Side-chain substitutions in a minibinder against cytochrome b5

This site on cytochrome b5 mixes aliphatic and aromatic side chains with carboxylates and histidines. The chemical problem is to cover the nonpolar surface without stripping water from polar groups that then find no partner. The binder is a helical protein of 85 residues.

Target sequence: MPEENVKTYTFEEIAKHSRSESAWIVIENEIYDVTKFLEEHPGGPEILLDWAGQEDATDAFEDAGHSSDAREQMKAYKIGETVESNVANPELSGLRQFRIWDNSGS

Starting binder sequence: MSEEEKELEKVKKEIKEQAKELEEKLKKSNMSKEEKPKDYMKTILFYLGMPALERRGKRGKISIKELIKLLKKMLKELKKLVKKN

Backbone model:
Amino acid sequence: MPEENVKTYTFEEIAKHSRSESAWIVIENEIYDVTKFLEEHPGGPEILLDWAGQEDATDAFEDAGHSSDAREQMKAYKIGETVESNVANPELSGLRQFRIWDNSGS
Amino acid sequence: MSEEEKELEKVKKEIKEQAKELEEKLKKSNMSKEEKPKDYMKTILFYLGMPALERRGKRGKISIKELIKLLKKMLKELKKLVKKN
């Protein structure tokens, strides 16, 4: 099939979405637009902004043990996926995540 | 273990229990297609905030007292969602 229905984003683009105006969180190479949840989040927006555009949330998500129903329902907020080069950055997998140009290795 | 560390663990445990109960209730709920995914995402985002905030507390970016205060605020809102369902 020559067509793609999944939009992909570089880490550089994802990093721009770390603000109250636009917040994206990465879980299992998938990107979720959580901007509308910032003001409604029970602990306040700062907690989510620590993840948005700055840190891969996969390990924390998996540690929570979310149900398969939760995984299915969250797809309503999926906007795309990461490109391979973002995920291949060893700084993200083994160290505290930083902005892309701080830990990109490029 | 200090009283604040004991309180922190108690709050974290209660948050996890309430979040699990919320997901179970959402599974059984006849909520609208729009509201049900929203409440699931709120629960997921609540969980994601907790360990990152805890790490910053352990690293001294916020005090353990501030961490407990924030987690209690989160627990209160989570309990409202559980009660709604």

All structures and outcomes are computed rather than measured, with the effect of each change inferred from how a structure prediction rates the interface.

Target residues are labelled as such, and all others belong to the binder. Helix 2 makes most of the starting contacts, with helices 1 and 3 touching the margins. Each mutant is made from, and compared with, the parent sequence, meaning the best design up to that point.

(1) With Ile44→Val and Tyr47→Leu, predicted binding is stronger. Both helix 2 positions keep their partners: 44 lies against target Phe61, His66 and Met74, and 47 against target Ala64 and His66. Smaller side chains may fit this surface more easily, though their separate contributions are unknown. Both are carried forward.

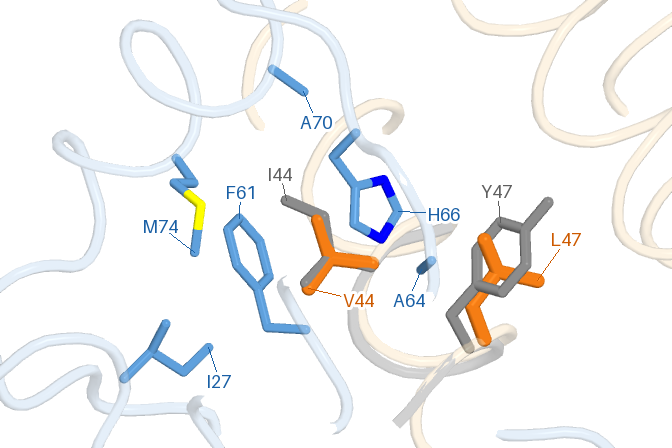
Ile44→Val and Tyr47→Leu near target Phe61, Ala64 and His66, with old side chains gray, new ones orange and target residues blue. Here and below, any dashes link polar atoms that lie close in one sampled model; some don't hold up in repeat predictions, and the text doesn't count them.

(2) Arg55→Gly with Lys73→Gly makes a poorer predicted binder. Arg55 gives up its salt bridge to target Glu55, and Lys73, on helix 3, its hydrogen bond to the backbone of target Pro42. Glycine replaces neither interaction and may also loosen both helices.

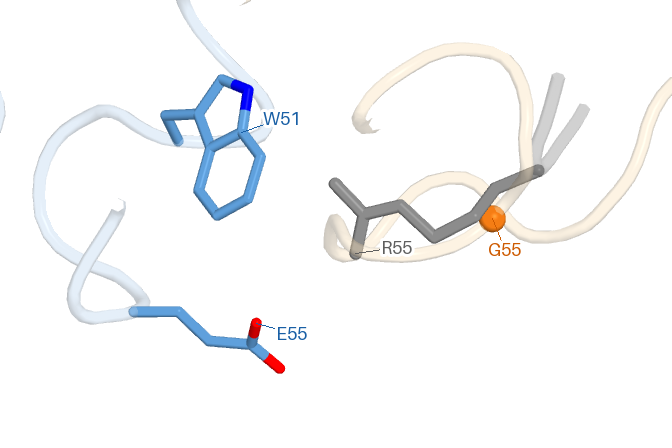
Arg55→Gly beside target Trp51 and Glu55.

(3) Glu34→Gln, Tyr40→His and Leu45→Gln are strongly disfavored by the calculation, which cannot place the binder reliably. In the parent sequence, Glu34 only grazes the target, Tyr40 covers target Asp69, Ala70 and Gln73, and Leu45 nestles among target Val34, Phe37 and Leu48. A polar amide in that last, nonpolar pocket is one plausible cause.

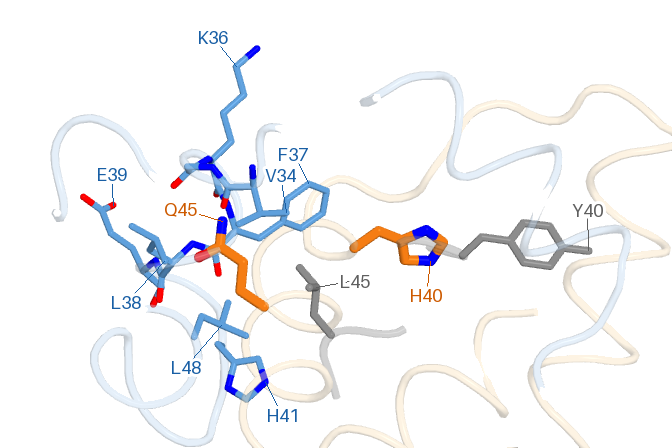
Leu45→Gln and Tyr40→His laid onto the parent's pose, with target Val34, Phe37 and Leu48.

(4) Computed binding drops sharply with Tyr40→Trp and Arg55→Lys. No dependable pose emerges. Lysine retains the charge that pairs with target Glu55, so suspicion falls on the indole, which may be too large for tyrosine's place against target Ala70.

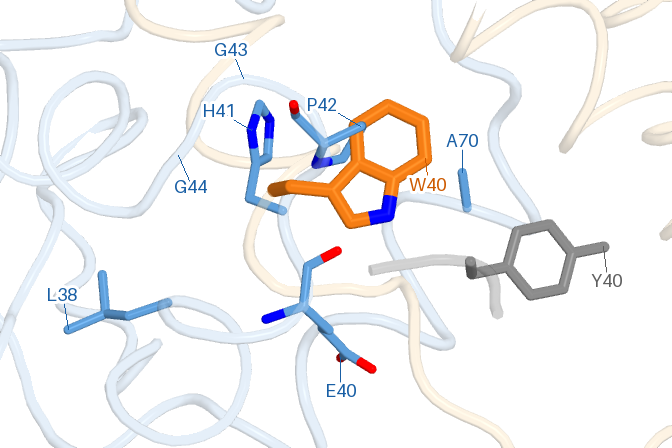
Tyr40→Trp laid onto the parent's pose, with target His41, Pro42 and Ala70.

(5) Phe46→Ile with Leu70→Thr makes a far better predicted binder. Ile46 takes over the contact with target Pro42, and Thr70 on helix 3 meets target Gly43, where leucine had no stable partner. A closer fit to this target loop may outweigh the losses, which include the salt bridge from Lys42 to target Glu40. Both substitutions join the parent sequence.

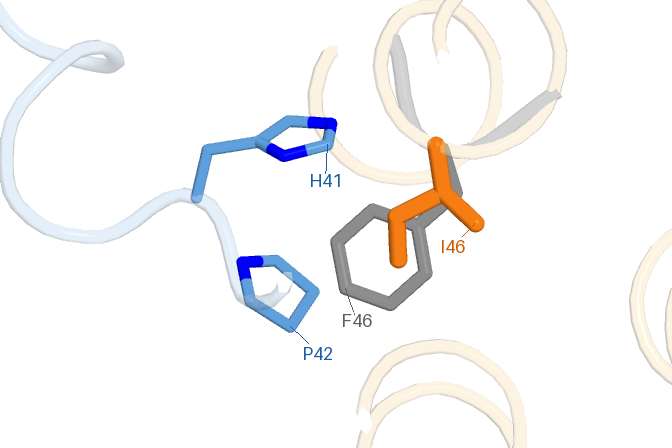
Phe46→Ile beside target His41 and Pro42.

(6) After Met41→Arg and Leu47→Pro, predicted binding is much weaker. Arg41 hydrogen-bonds to target Tyr77 but loses methionine's contacts with target Tyr32 and Phe37, while Pro47 lets go of target Ala64 and His66. Both a partly buried charge and a proline within helix 2 could be costly.

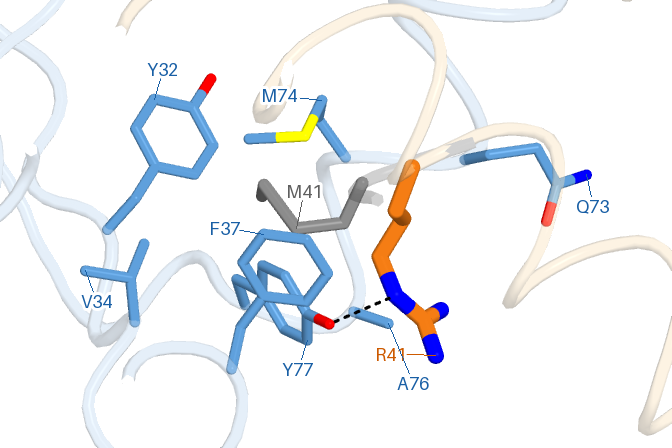
Met41→Arg among target Tyr32, Phe37, Met74 and Tyr77.

(7) Gly49→Asn and Arg56→Glu send computed binding far down. Asn49 adds a hydrogen bond to target His41, but the backbone hydrogen bond between Leu45 and that histidine disappears, as do the helix 3 contacts with target Gly43. Glu56 turns a salt bridge with target Asp50 into a meeting of like charges. Crowding and repulsion may both contribute.

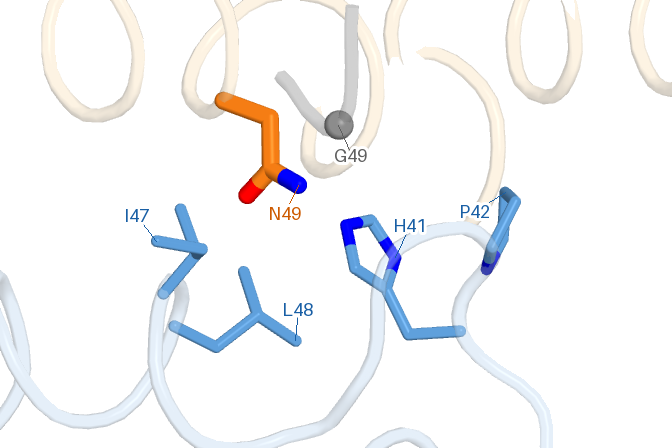
Gly49→Asn beside target His41 and Ile47.

(8) The mutant carrying Thr43→Lys and Leu45→Glu is a far poorer predicted binder, with no trustworthy pose. Thr43 only skims target His66 in the parent sequence, so the likelier cause is a carboxylate in leucine's hydrophobic pocket, consistent with glutamine in mutant 3.

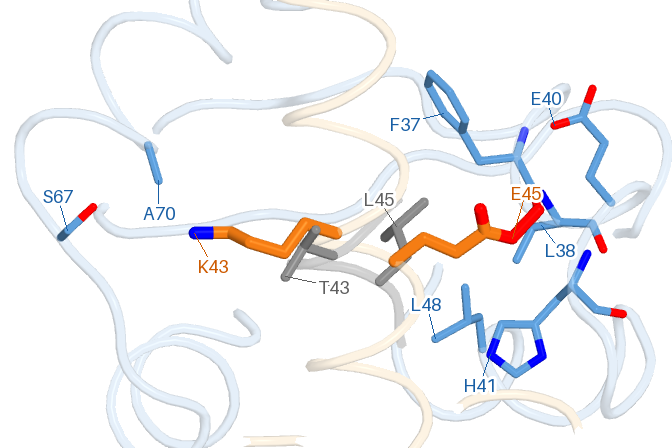
Leu45→Glu and Thr43→Lys with target Phe37, His41 and Leu48.

(9) Leu53→Lys and Met74→Arg greatly weaken predicted binding and leave the binder's placement uncertain. In the parent sequence, Leu53 rests on target Ile47, and the binder's Met74 on target Pro42 and Gly43. These partners offer no countercharge, which may explain the result.

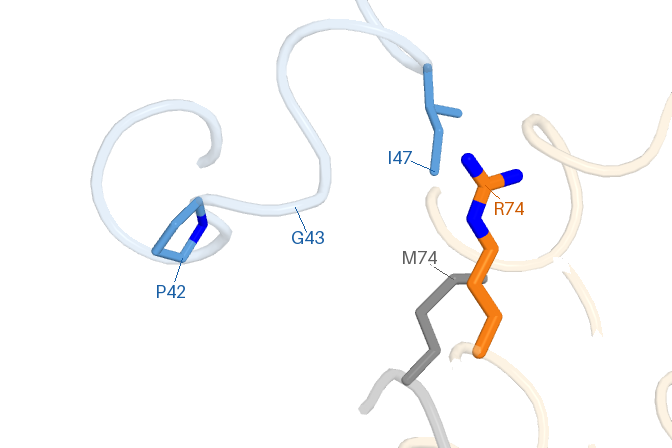
Binder Met74→Arg near target Pro42, Gly43 and Ile47.

(10) Val44→Ile, Ile46→Phe and Leu47→Tyr restore the starting residues, and computed binding falls steeply. Each position keeps its partners, but Thr70 leaves target Gly43. Since Thr70 is still present, it cannot sustain the earlier gains alone, and the smaller helix 2 side chains appear to matter as a group.

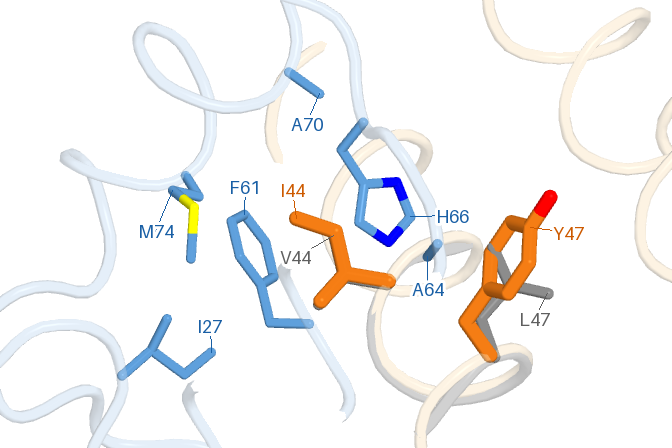
Val44→Ile and Leu47→Tyr against target Phe61, Ala64 and His66.

(11) Lys42→Leu with Lys73→Ala leaves predicted binding about the same. Leu42 lies against target Phe37 as lysine does, and position 73 still only brushes target Pro42. Neither charge seems essential, and the parent sequence is retained.

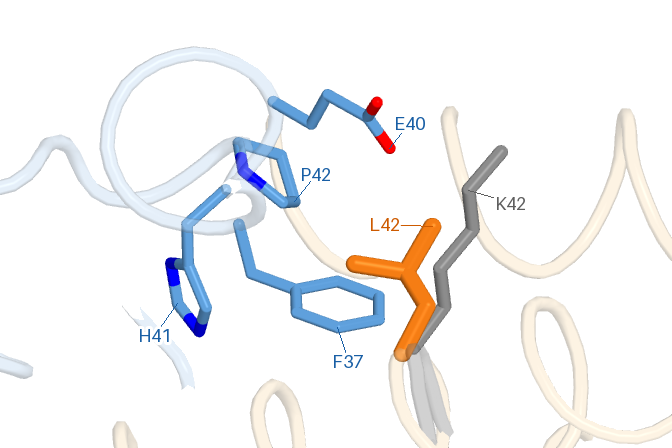
Lys42→Leu beside target Phe37 and Glu40.

(12) Glu21→Ile, Lys38→Arg and Asn85→Gln are favored by the calculation. Positions 21 and 85 make no lasting target contact before or after, and Arg38 keeps lysine's contact with target Phe37. Arg56 newly reaches target Glu46, but the contacts do not clearly explain the gain. All three substitutions are carried forward.

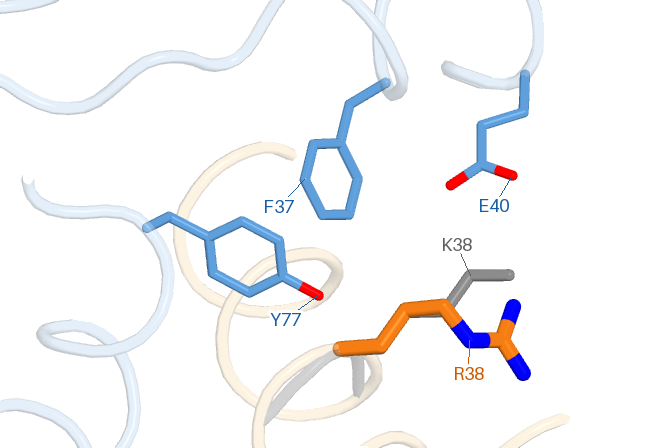
Lys38→Arg near target Phe37, Glu40 and Tyr77.

(13) With Glu3→Lys and Lys42→Met, computed binding holds level. Position 3 stays out of the interface, while Met42 extends its contact from target Phe37 to target Glu40 and His41. The wider coverage brings no evident benefit, and neither substitution is kept.

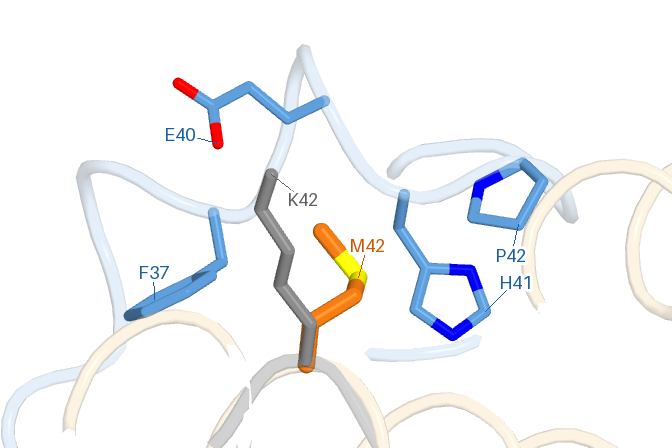
Lys42→Met with target Phe37, Glu40 and His41.

(14) Predicted binding is weaker with Arg55→Asp and Lys73→Ile. Asp55 touches target Phe98 and Ile73 settles against target Pro42, but the salt bridge to target Glu55 is gone. Mutant 2 shares that loss, suggesting that a positive charge at 55 is useful.

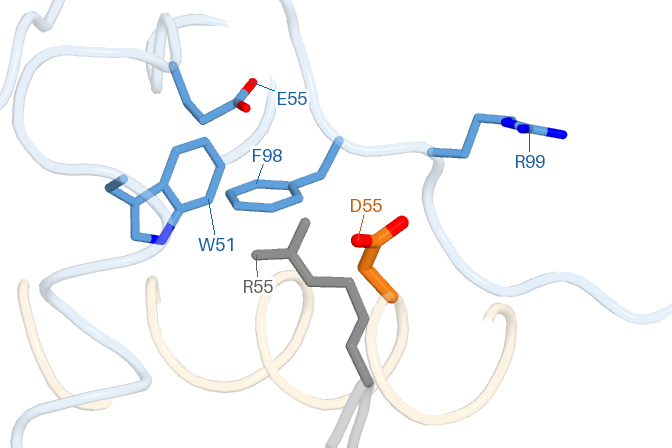
Arg55→Asp near target Trp51, Glu55 and Phe98.

(15) Val44→Ile, Ile46→Tyr and Leu47→Phe yield a much poorer predicted binder. The three positions keep their partners and Tyr46 adds target His41, but the binder's Met74 loses target Gly43 and Arg56 loses target Glu46. As in mutant 10, extra bulk on helix 2 may shift helix 3 away from the target loop.

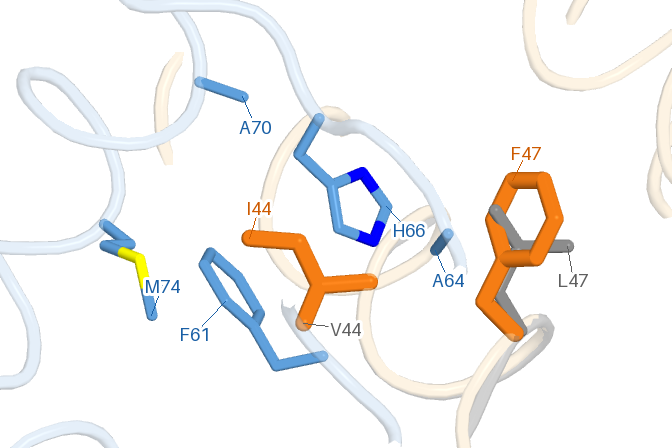
Val44→Ile and Leu47→Phe against target Phe61, Ala64 and His66.

(16) Pro51→Ala and Arg55→Lys make little difference to computed binding. Ala51 has only a glancing contact with target Trp51, which proline covers, and Lys55 preserves the salt bridge to target Glu55. This tolerance of lysine further implicates Trp40 in mutant 4. The parent sequence stands.

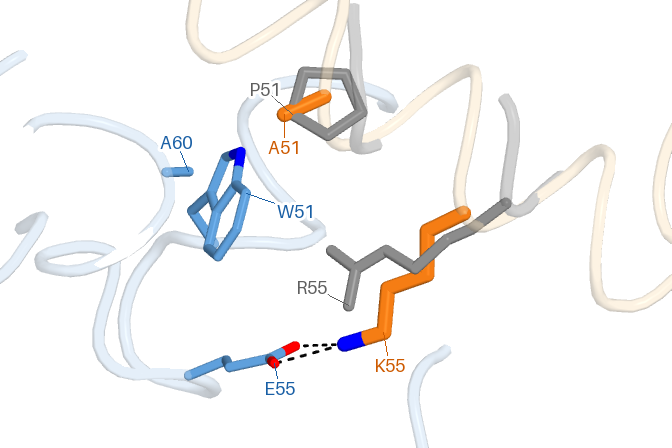
Arg55→Lys and Pro51→Ala beside target Trp51, Glu55 and Ala60.

(17) The combination of Tyr40→His, Ile46→Leu and Leu47→Phe is heavily disfavored by the calculation. His40 hydrogen-bonds to target Asp69, but helix 1 loses the Lys27 salt bridge to that aspartate and a Glu23 hydrogen bond to target Ser67. Phe47 also loses target His66. The cost may be spread over several substitutions.

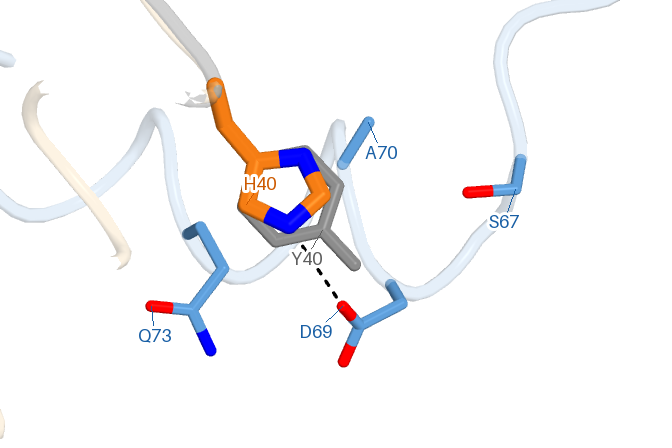
Tyr40→His near target Ser67, Asp69 and Gln73.

(18) With Val44→Tyr, Leu45→Tyr and Leu48→Met, predicted binding is far weaker, and no reliable pose forms. The parent residues fill the hydrophobic center, with Leu48 against target Ala57, Ala60 and Phe61. Two added phenol rings probably overfill the space, while methionine's effect cannot be separated.

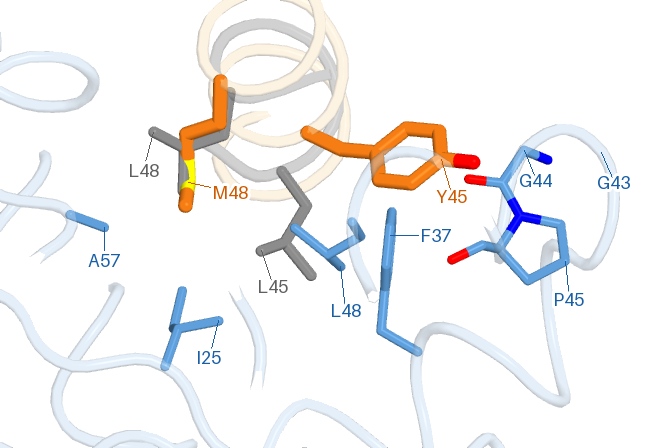
Leu45→Tyr and Leu48→Met with target Ile25, Phe37 and Ala57.

(19) Tyr40→Met, Pro51→Ala and Lys73→His leave computed binding essentially unchanged. Met40 covers target Asp69, Ala70 and Gln73 as tyrosine does, so a ring seems unnecessary there. Ala51 eases off target Trp51, and His73 leans on target Pro42. The Lys27 salt bridge is lost again, suggesting that its loss alone does not explain mutant 17. These substitutions are not kept.

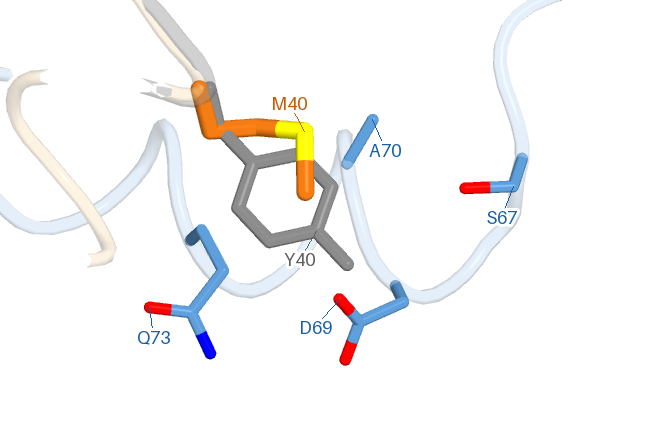
Tyr40→Met beside target Asp69, Ala70 and Gln73.

The best design overall is mutant 12, a far better predicted binder than the start. It carries Glu21→Ile, Lys38→Arg, Ile44→Val, Phe46→Ile, Tyr47→Leu, Leu70→Thr and Asn85→Gln.

Final binder sequence: MSEEEKELEKVKKEIKEQAKILEEKLKKSNMSKEEKPRDYMKTVLILLGMPALERRGKRGKISIKELIKTLKKMLKELKKLVKKQ

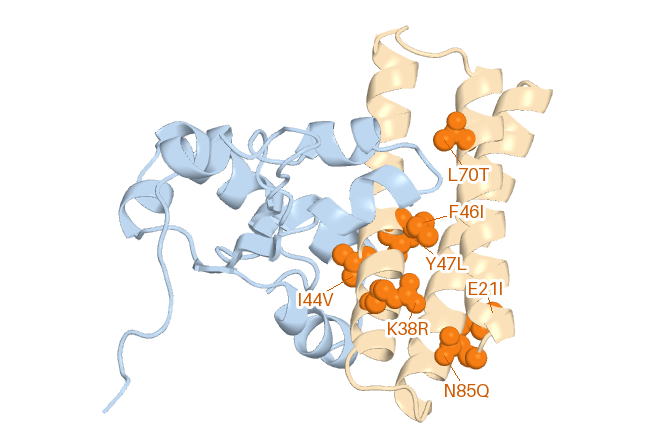
The final complex, with the target pale blue, the binder pale orange and side chains that differ from the start as orange spheres.

Against this target, the predictions favor a helix with a compact aliphatic center: Met41 and Leu45 around target Phe37, Val44 and Leu48 against target Phe61, Ile46 on target Pro42, and Leu47 on target Ala64 and His66. Leu53 extends this surface to target Ile47, while Thr70 and the binder's Met74 cover the target loop at Gly43. At the edges, they favor arginine or lysine at 55 for target Glu55, arginine at 56 for target Asp50, and tyrosine or methionine at 40. Positions 42, 51 and 73 tolerate some change.

Because the substitutions come in groups, the cautions for single positions are inferences. The predictions disfavor designs with aromatic bulk at 44 through 47, tryptophan or histidine at 40, or polar residues at 45. They likewise argue against positive charge at 41, 53 or 74, proline at 47, asparagine in place of Gly49, and acidic residues at 55 or 56, opposite the target's carboxylates.